# Side-chain changes in a minibinder against a Burkholderiales PH domain-containing protein

Our target was a PH domain-containing protein from Burkholderiales.

Target sequence: MGPPPFVFTATDGRVEGPAFSAAFQLLSTLIVGGCAAWMLQLWSSGALGSGRTTGVGWFLAGLALMGWTWIAILRSRTRIDAEGLHQRWIWDKHMAFDDLAYAKLIRVPGLDWLIAPRLYVRTLMGKFNVFYGATPALVQDFERLVRELREFRRM

Starting minibinder: QFHFLLFLFFQPVIIDIAVFIHNEYGPASREILEEIRDFFRREFGPLFDRVFGPPFEFLIHDDEHHD

Modelled complex:
């Protein structure tokens, strides 16, 4: 039997970076910008004032949701430190290392440049979480975490 | 097409929602996640399978340990 708790030490004690790749941030900006430009075109042509209130309302609600999600994508950060895994974006995520039962790093083949590898973790209580990380330092420590946890559980 | 771009834009939100559904409903989530998977697979085909296939199968088959 090894020590009861699993522990992991991040490179240099702490690794932090964006949750999403630069390419994904650019794509999301182009998508939101395109939708916003479309809305402005409809507004300046008078189409929004022509009486389709239900459709306009849904379009505005969708654009607001996209804008909020876009801001979250741009501002999101993921951190690995002595306390565990942390991510801030639409919701705050935290996972202590001693709660980890299993972890897997899932990649999208052929699209690694756009969709960064994602760390899926499962607690000893059976709850899942996912941590996004786009920098090489985050990905390397995710790989180390997966490998070290696998070795720990094989004891 | 434009709907593929929106799907790609929202993919991390969709994945987090799928994880939330799994965590809240436990074994009961399997049917819900399968219905969501089948709907998006029908609408988006190969793009869905590349981006969401492994995550959704991982959540749906949670009781099958892959270690």

Every structure and every effect on binding described here came from computation rather than from measurement.

## 1. Candidate I17W

We began with the starting design as the template, the running best against which each candidate was compared. I17W enlarged a residue in the binder's first helix that only grazed the target's W91.

Predicted affinity stayed about level, and the template kept its isoleucine. The tryptophan found no lasting partner on the target, so its extra surface probably went unused.

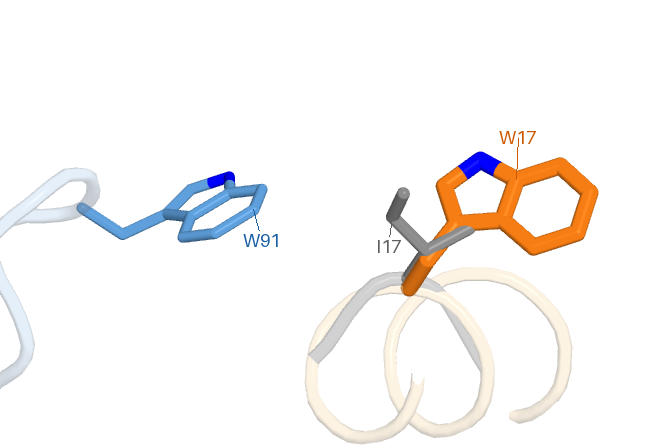
I17W beside target W91, with the old side chain in gray, the new one in orange and the target's residues in blue. Each close-up shows one of several predicted models, with close polar atoms joined by dashes; the discussion ignores those that don't recur across predictions.

## 2. Candidate F9Y

F9Y added a hydroxyl to a first-helix ring that sat among the target's helical residues S28, V32, M66, T69, W70 and I73.

This candidate came out roughly even, and F9 stayed. Tyrosine kept those neighbours, reached target I31 and hydrogen-bonded to the backbone of M66 and W70, while binder F10 lost target L65. The new bonds may only have repaid the cost of burying a polar group.

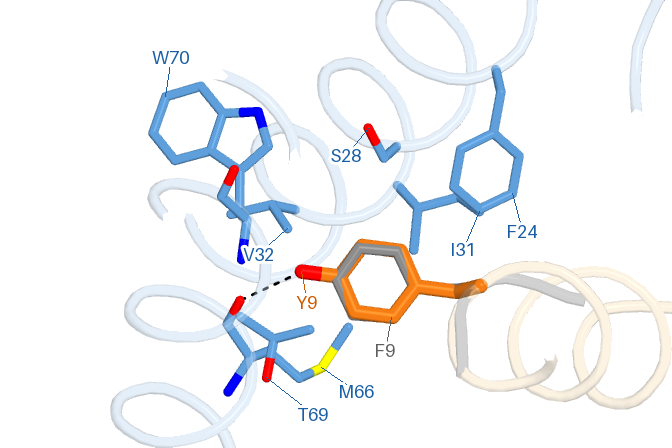
F9Y among target residues including S28, I31, V32, M66, T69 and W70.

## 3. Candidate F2V

Near the start of the same helix, the binder's F2 rested against target C35. F2V replaced its ring with a small branched side chain.

The ranking hardly moved, so the template was unchanged. Valine made no consistent contact with the target, which suggested that the touch on C35 had contributed little.

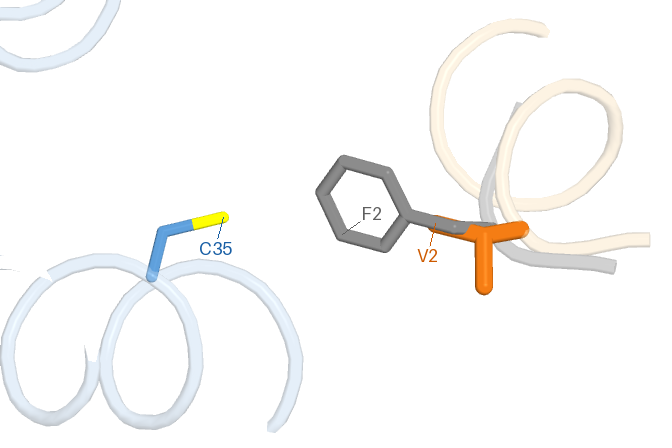
F2V next to target C35.

## 4. Candidate F58L

Over in the binder's third helix, F58 lay against Y102 and F128 on the target's strands. F58L exchanged the aromatic ring for a smaller aliphatic group.

Predicted affinity increased, and this candidate became the template. Leucine held on to both partners and also reached target Y120. Its branched shape probably settled between these aromatic residues more easily than a flat, rigid ring.

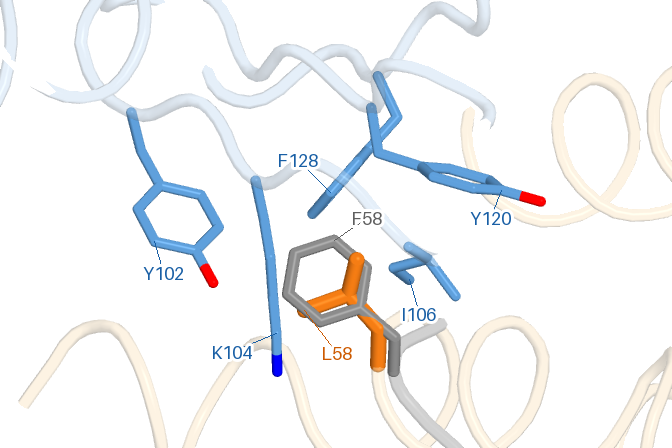
F58L with target Y102, K104, I106, Y120 and F128.

## 5. Candidate D62P

D62P put proline into the loop after the binder's third helix. The aspartate there had touched target R122 and F128 and formed a salt bridge with the arginine.

The candidate came out ahead in the prediction, and the change was carried forward. Proline kept both neighbours, and its backbone hydrogen-bonded to target Y102. Binder D63 took over the salt bridge with R122, although binder V51 lost its backbone bond to target R118. Proline restricts the backbone, so it may have steadied the loop in a useful shape.

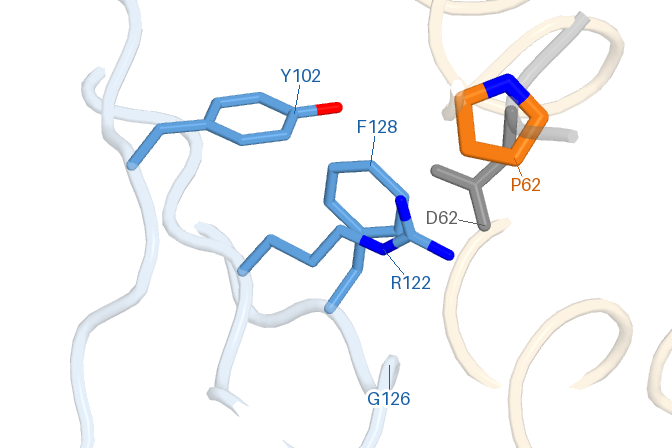
D62P near target Y102, R122, G126 and F128.

## 6. Candidate L58W

In this template, the binder's L58 touched target Y102, K104, Y120 and F128. L58W placed the largest aromatic side chain among them.

It ranked lower, and leucine remained. Tryptophan reached target V121 but gave up K104. Binder P62 lost its contacts with target Y102 and R122, and the hydrogen bond to target R118 passed from binder Q11 to the backbone of V51. The likely trouble was bulk, which could have displaced the nearby binder loop.

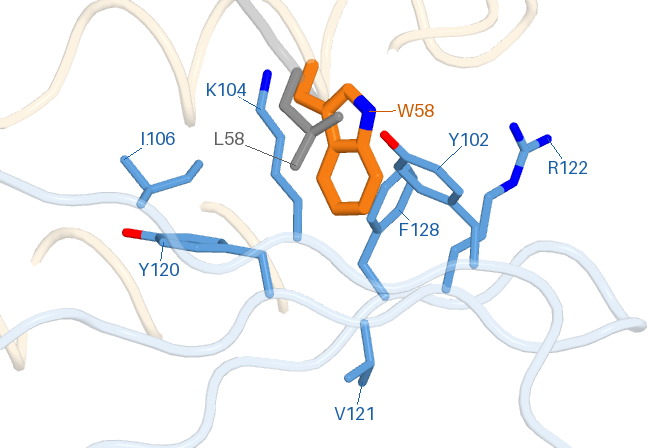
L58W among target residues including Y102, Y120, V121, R122 and F128.

## 7. Candidate P54E

P54E introduced a negative charge into the binder's third helix, where proline had leaned on target I106.

The prediction showed no real difference, and the change was set aside. Glutamate still touched I106 and formed a salt bridge with target K104, but binder P62 lost its bond to target Y102. Gains and losses may have cancelled, and salt bridges often add little when water competes for the charges.

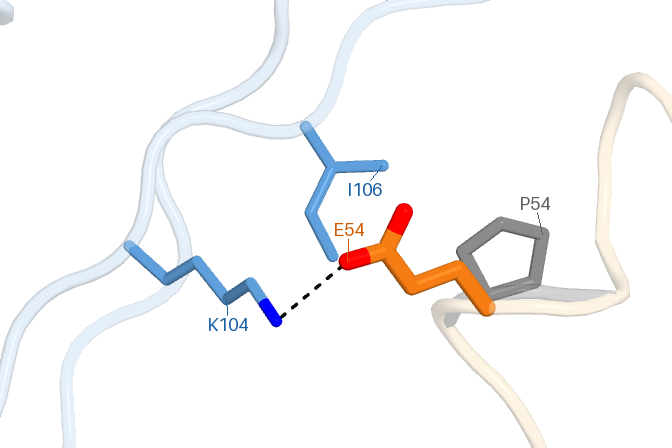
P54E alongside target K104 and I106.

## 8. Candidate R50T

Earlier in that helix, the binder's R50 hydrogen-bonded to the backbone of P109 in a target loop. R50T made the side chain short and neutral.

Candidate and template finished about level, so arginine was retained. Threonine merely brushed target V108, P109 and L111. The lost hydrogen bond was apparently worth little, perhaps because it required holding a long, flexible side chain still.

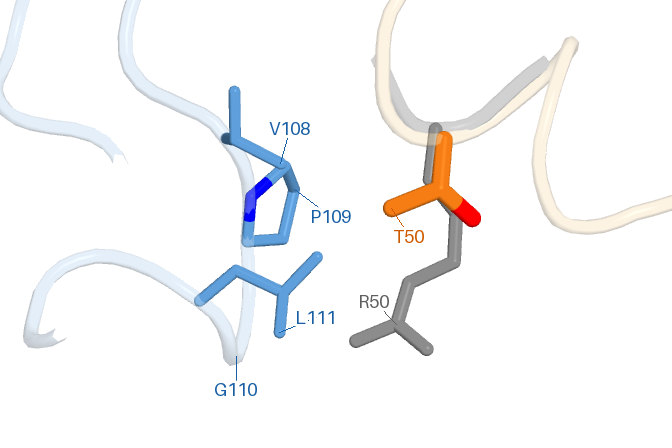
R50T beside target V108, P109, G110 and L111.

## 9. Candidate L59V

L59V trimmed a carbon from a third-helix binder residue that sat against target F128.

Predicted affinity decreased, and the template kept L59. Valine had no dependable contact with the target. Around target R118, binder I15 and V51 gained contacts while Q11 lost its hydrogen bond. Valine was probably too short to reach F128, and its branching close to the backbone also tends to suit a helix less well.

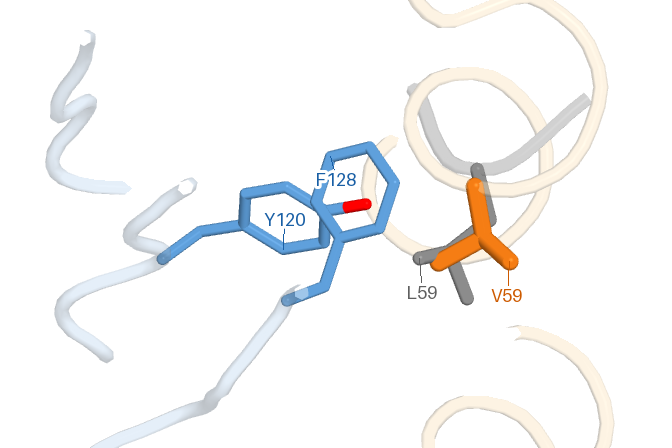
L59V with target Y120 and F128.

## 10. Candidate F52L

The binder's F52, also in the third helix, had no persistent partner on the target. F52L made it smaller while keeping it hydrophobic.

This one ranked higher and took over as the template. Leucine only skimmed target R118. Binder I15 traded target V130 for Y132, while binder F10 and P54 lost target T69 and I106, respectively. These contacts did not explain the gain, though a better fit between the binder's own helices was one possibility.

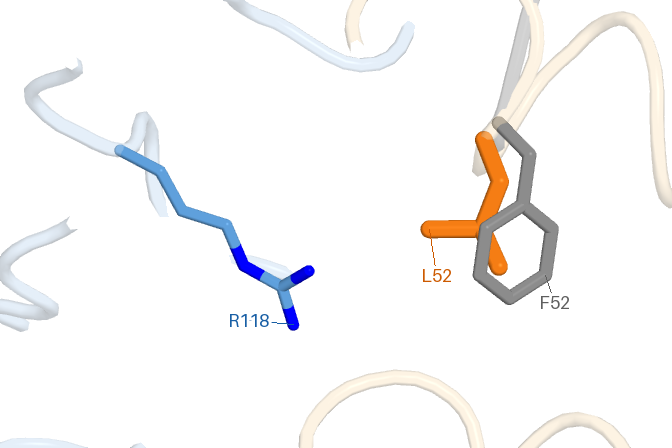
F52L near target R118.

## 11. Candidate D16Y

Back in the first helix, D16Y replaced a small acid with a large neutral ring. The binder's aspartate had hydrogen-bonded to target W89 and Y132, nestled against W91 and Y132, and formed a salt bridge with K93.

The candidate came out far behind in the prediction, and D16 stayed. The binder could not be placed reliably on the target, so there were no new contacts to interpret. Tyrosine presumably both removed the charge that organised this polar network and crowded the site.

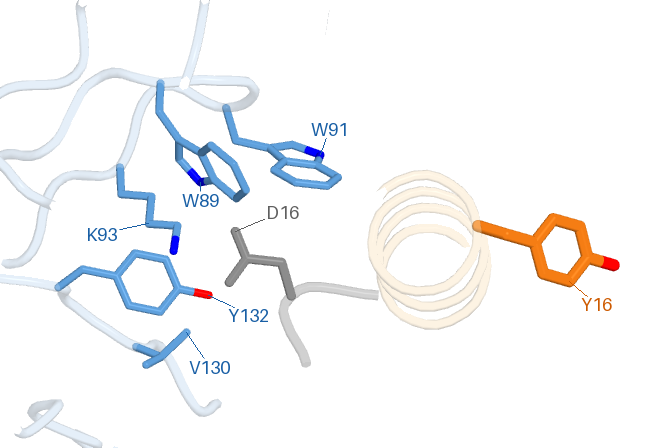
D16Y laid onto the earlier design's pose, with target W89, W91, K93, V130 and Y132.

## 12. Candidate L58D

L58D put a short acidic side chain where the binder's leucine met target Y102, Y120 and F128.

Here predicted affinity decreased, and the change was dropped. Aspartate formed a salt bridge with target K104 and still touched Y120, but let go of Y102 and F128. Binder P62 also lost its bond to target Y102. The charge pair apparently could not replace the hydrophobic fit. Together with phenylalanine and tryptophan, this pointed to a preference for a medium-sized nonpolar side chain.

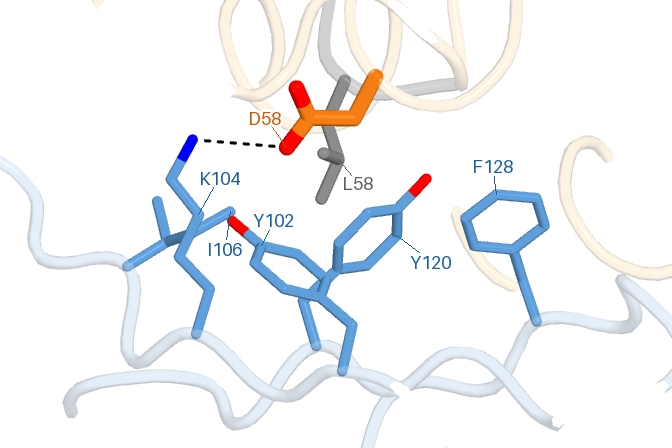
L58D among target Y102, K104, I106, Y120 and F128.

## 13. Candidate L5Y

Early in the binder's first helix, L5 touched I31 on a target helix. L5Y substituted a larger, aromatic residue.

Predicted affinity was essentially unchanged, and so the template stood. Tyrosine kept I31 and extended to target L27, but the added contact may have been too shallow to matter.

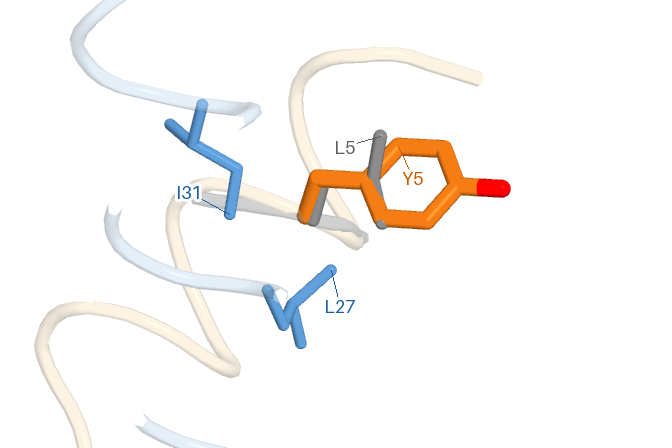
L5Y beside target L27 and I31.

## 14. Candidate L5M

L5M exchanged the same binder leucine, still resting on target I31, for a flexible methionine.

The result was a near tie, and leucine was kept. Methionine touched target L27 and I31, while binder I15 and D16 lost their packing against target Y132, and binder H66 left target Y102. Any local benefit may have been small or offset by those losses.

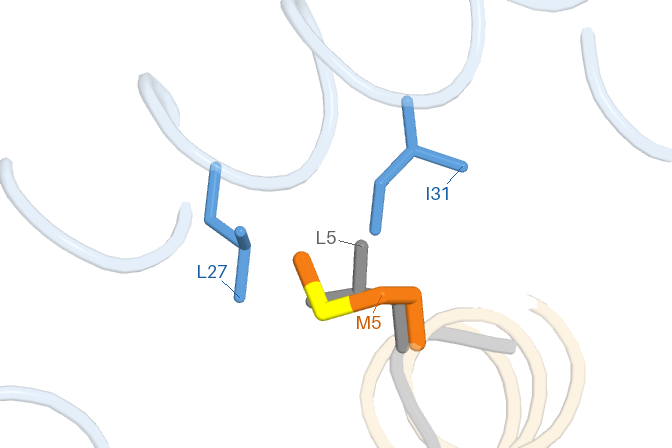
L5M with target L27 and I31.

## 15. Candidate H22R

Farther along the first helix, the binder's H22 lay against target F128. H22R brought in a longer, positively charged side chain.

Neither version pulled ahead in the prediction, so histidine remained. Arginine preserved the contact with F128. Among other shifts, binder N23 gained packing against that ring, while binder I15 and P55 lost target Y120. Either side chain could probably cover this part of F128 adequately.

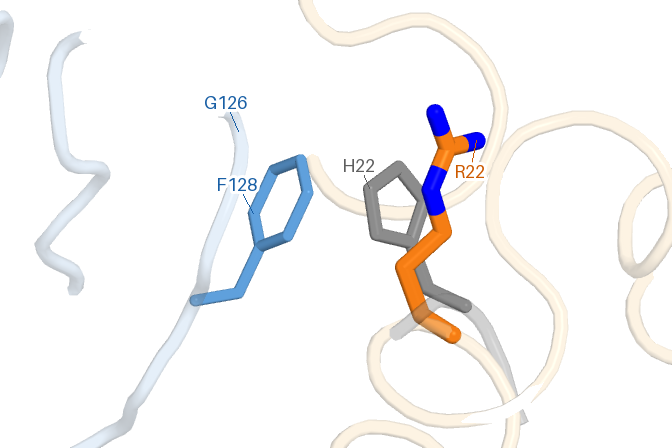
H22R near target G126 and F128.

## 16. Candidate L5V

L5V shortened the binder's first-helix leucine at its contact with target I31.

The candidate ranked alongside the template and was not adopted. Valine still reached I31, although binder L8 lost target L27 and contacts shifted in the binder's tail. With leucine, tyrosine, methionine and valine faring alike, this position seemed tolerant of both size and shape.

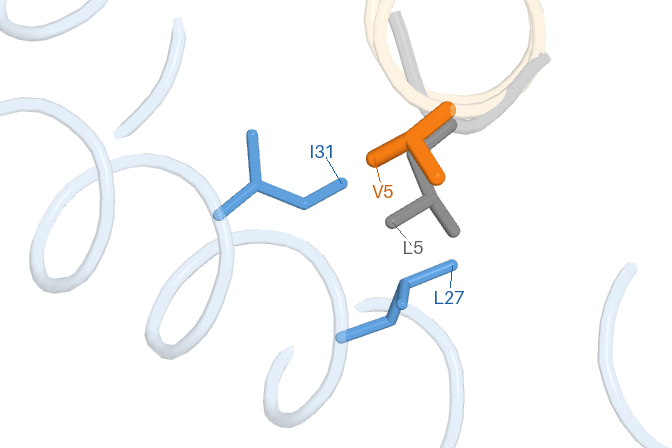
L5V next to target L27 and I31.

## The best design and what the target wanted

The best design carried F52L/F58L/D62P. It ranked far higher than the start, and its interface was predicted with confidence.

Its sequence: QFHFLLFLFFQPVIIDIAVFIHNEYGPASREILEEIRDFFRREFGPLFDRVLGPPFELLIHPDEHHD

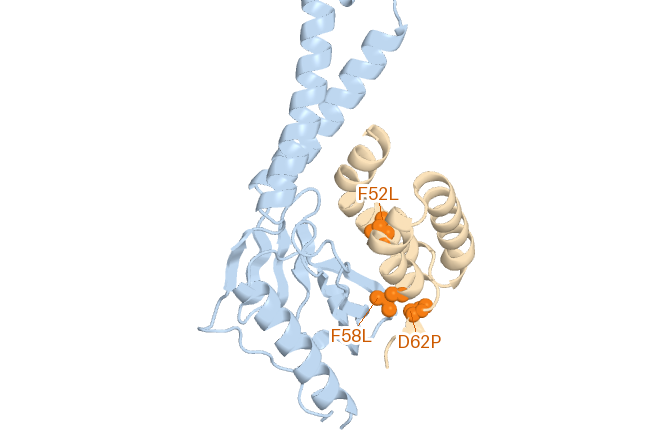
The whole final complex, with the target in pale blue, the binder in pale orange and the F52L/F58L/D62P side chains as orange spheres.

The predictions favored a first helix with hydrophobic side chains around a polar anchor. Binder position 9 set an aromatic ring, phenylalanine or tyrosine, against the target's helices, and D16 supplied a small acid for target W89, K93 and Y132. Binder P12 and N23 added packing and hydrogen bonds, though neither was varied.

Against the target's aromatic strand residues, the predictions favored leucine at binder position 58, fitted among Y102, Y120 and F128, and another at 59, long enough to reach F128. They also preferred proline at binder position 62, with the neighbouring D63 paired to target R122, and leucine at 52, for reasons the contacts left open.

Binder positions 2, 5, 17, 22, 50 and 54 accepted the changes tried without clear gain or loss. What the predictions argued against was a large neutral ring in place of D16, a shorter side chain at 59, and either extra bulk or a negative charge at 58.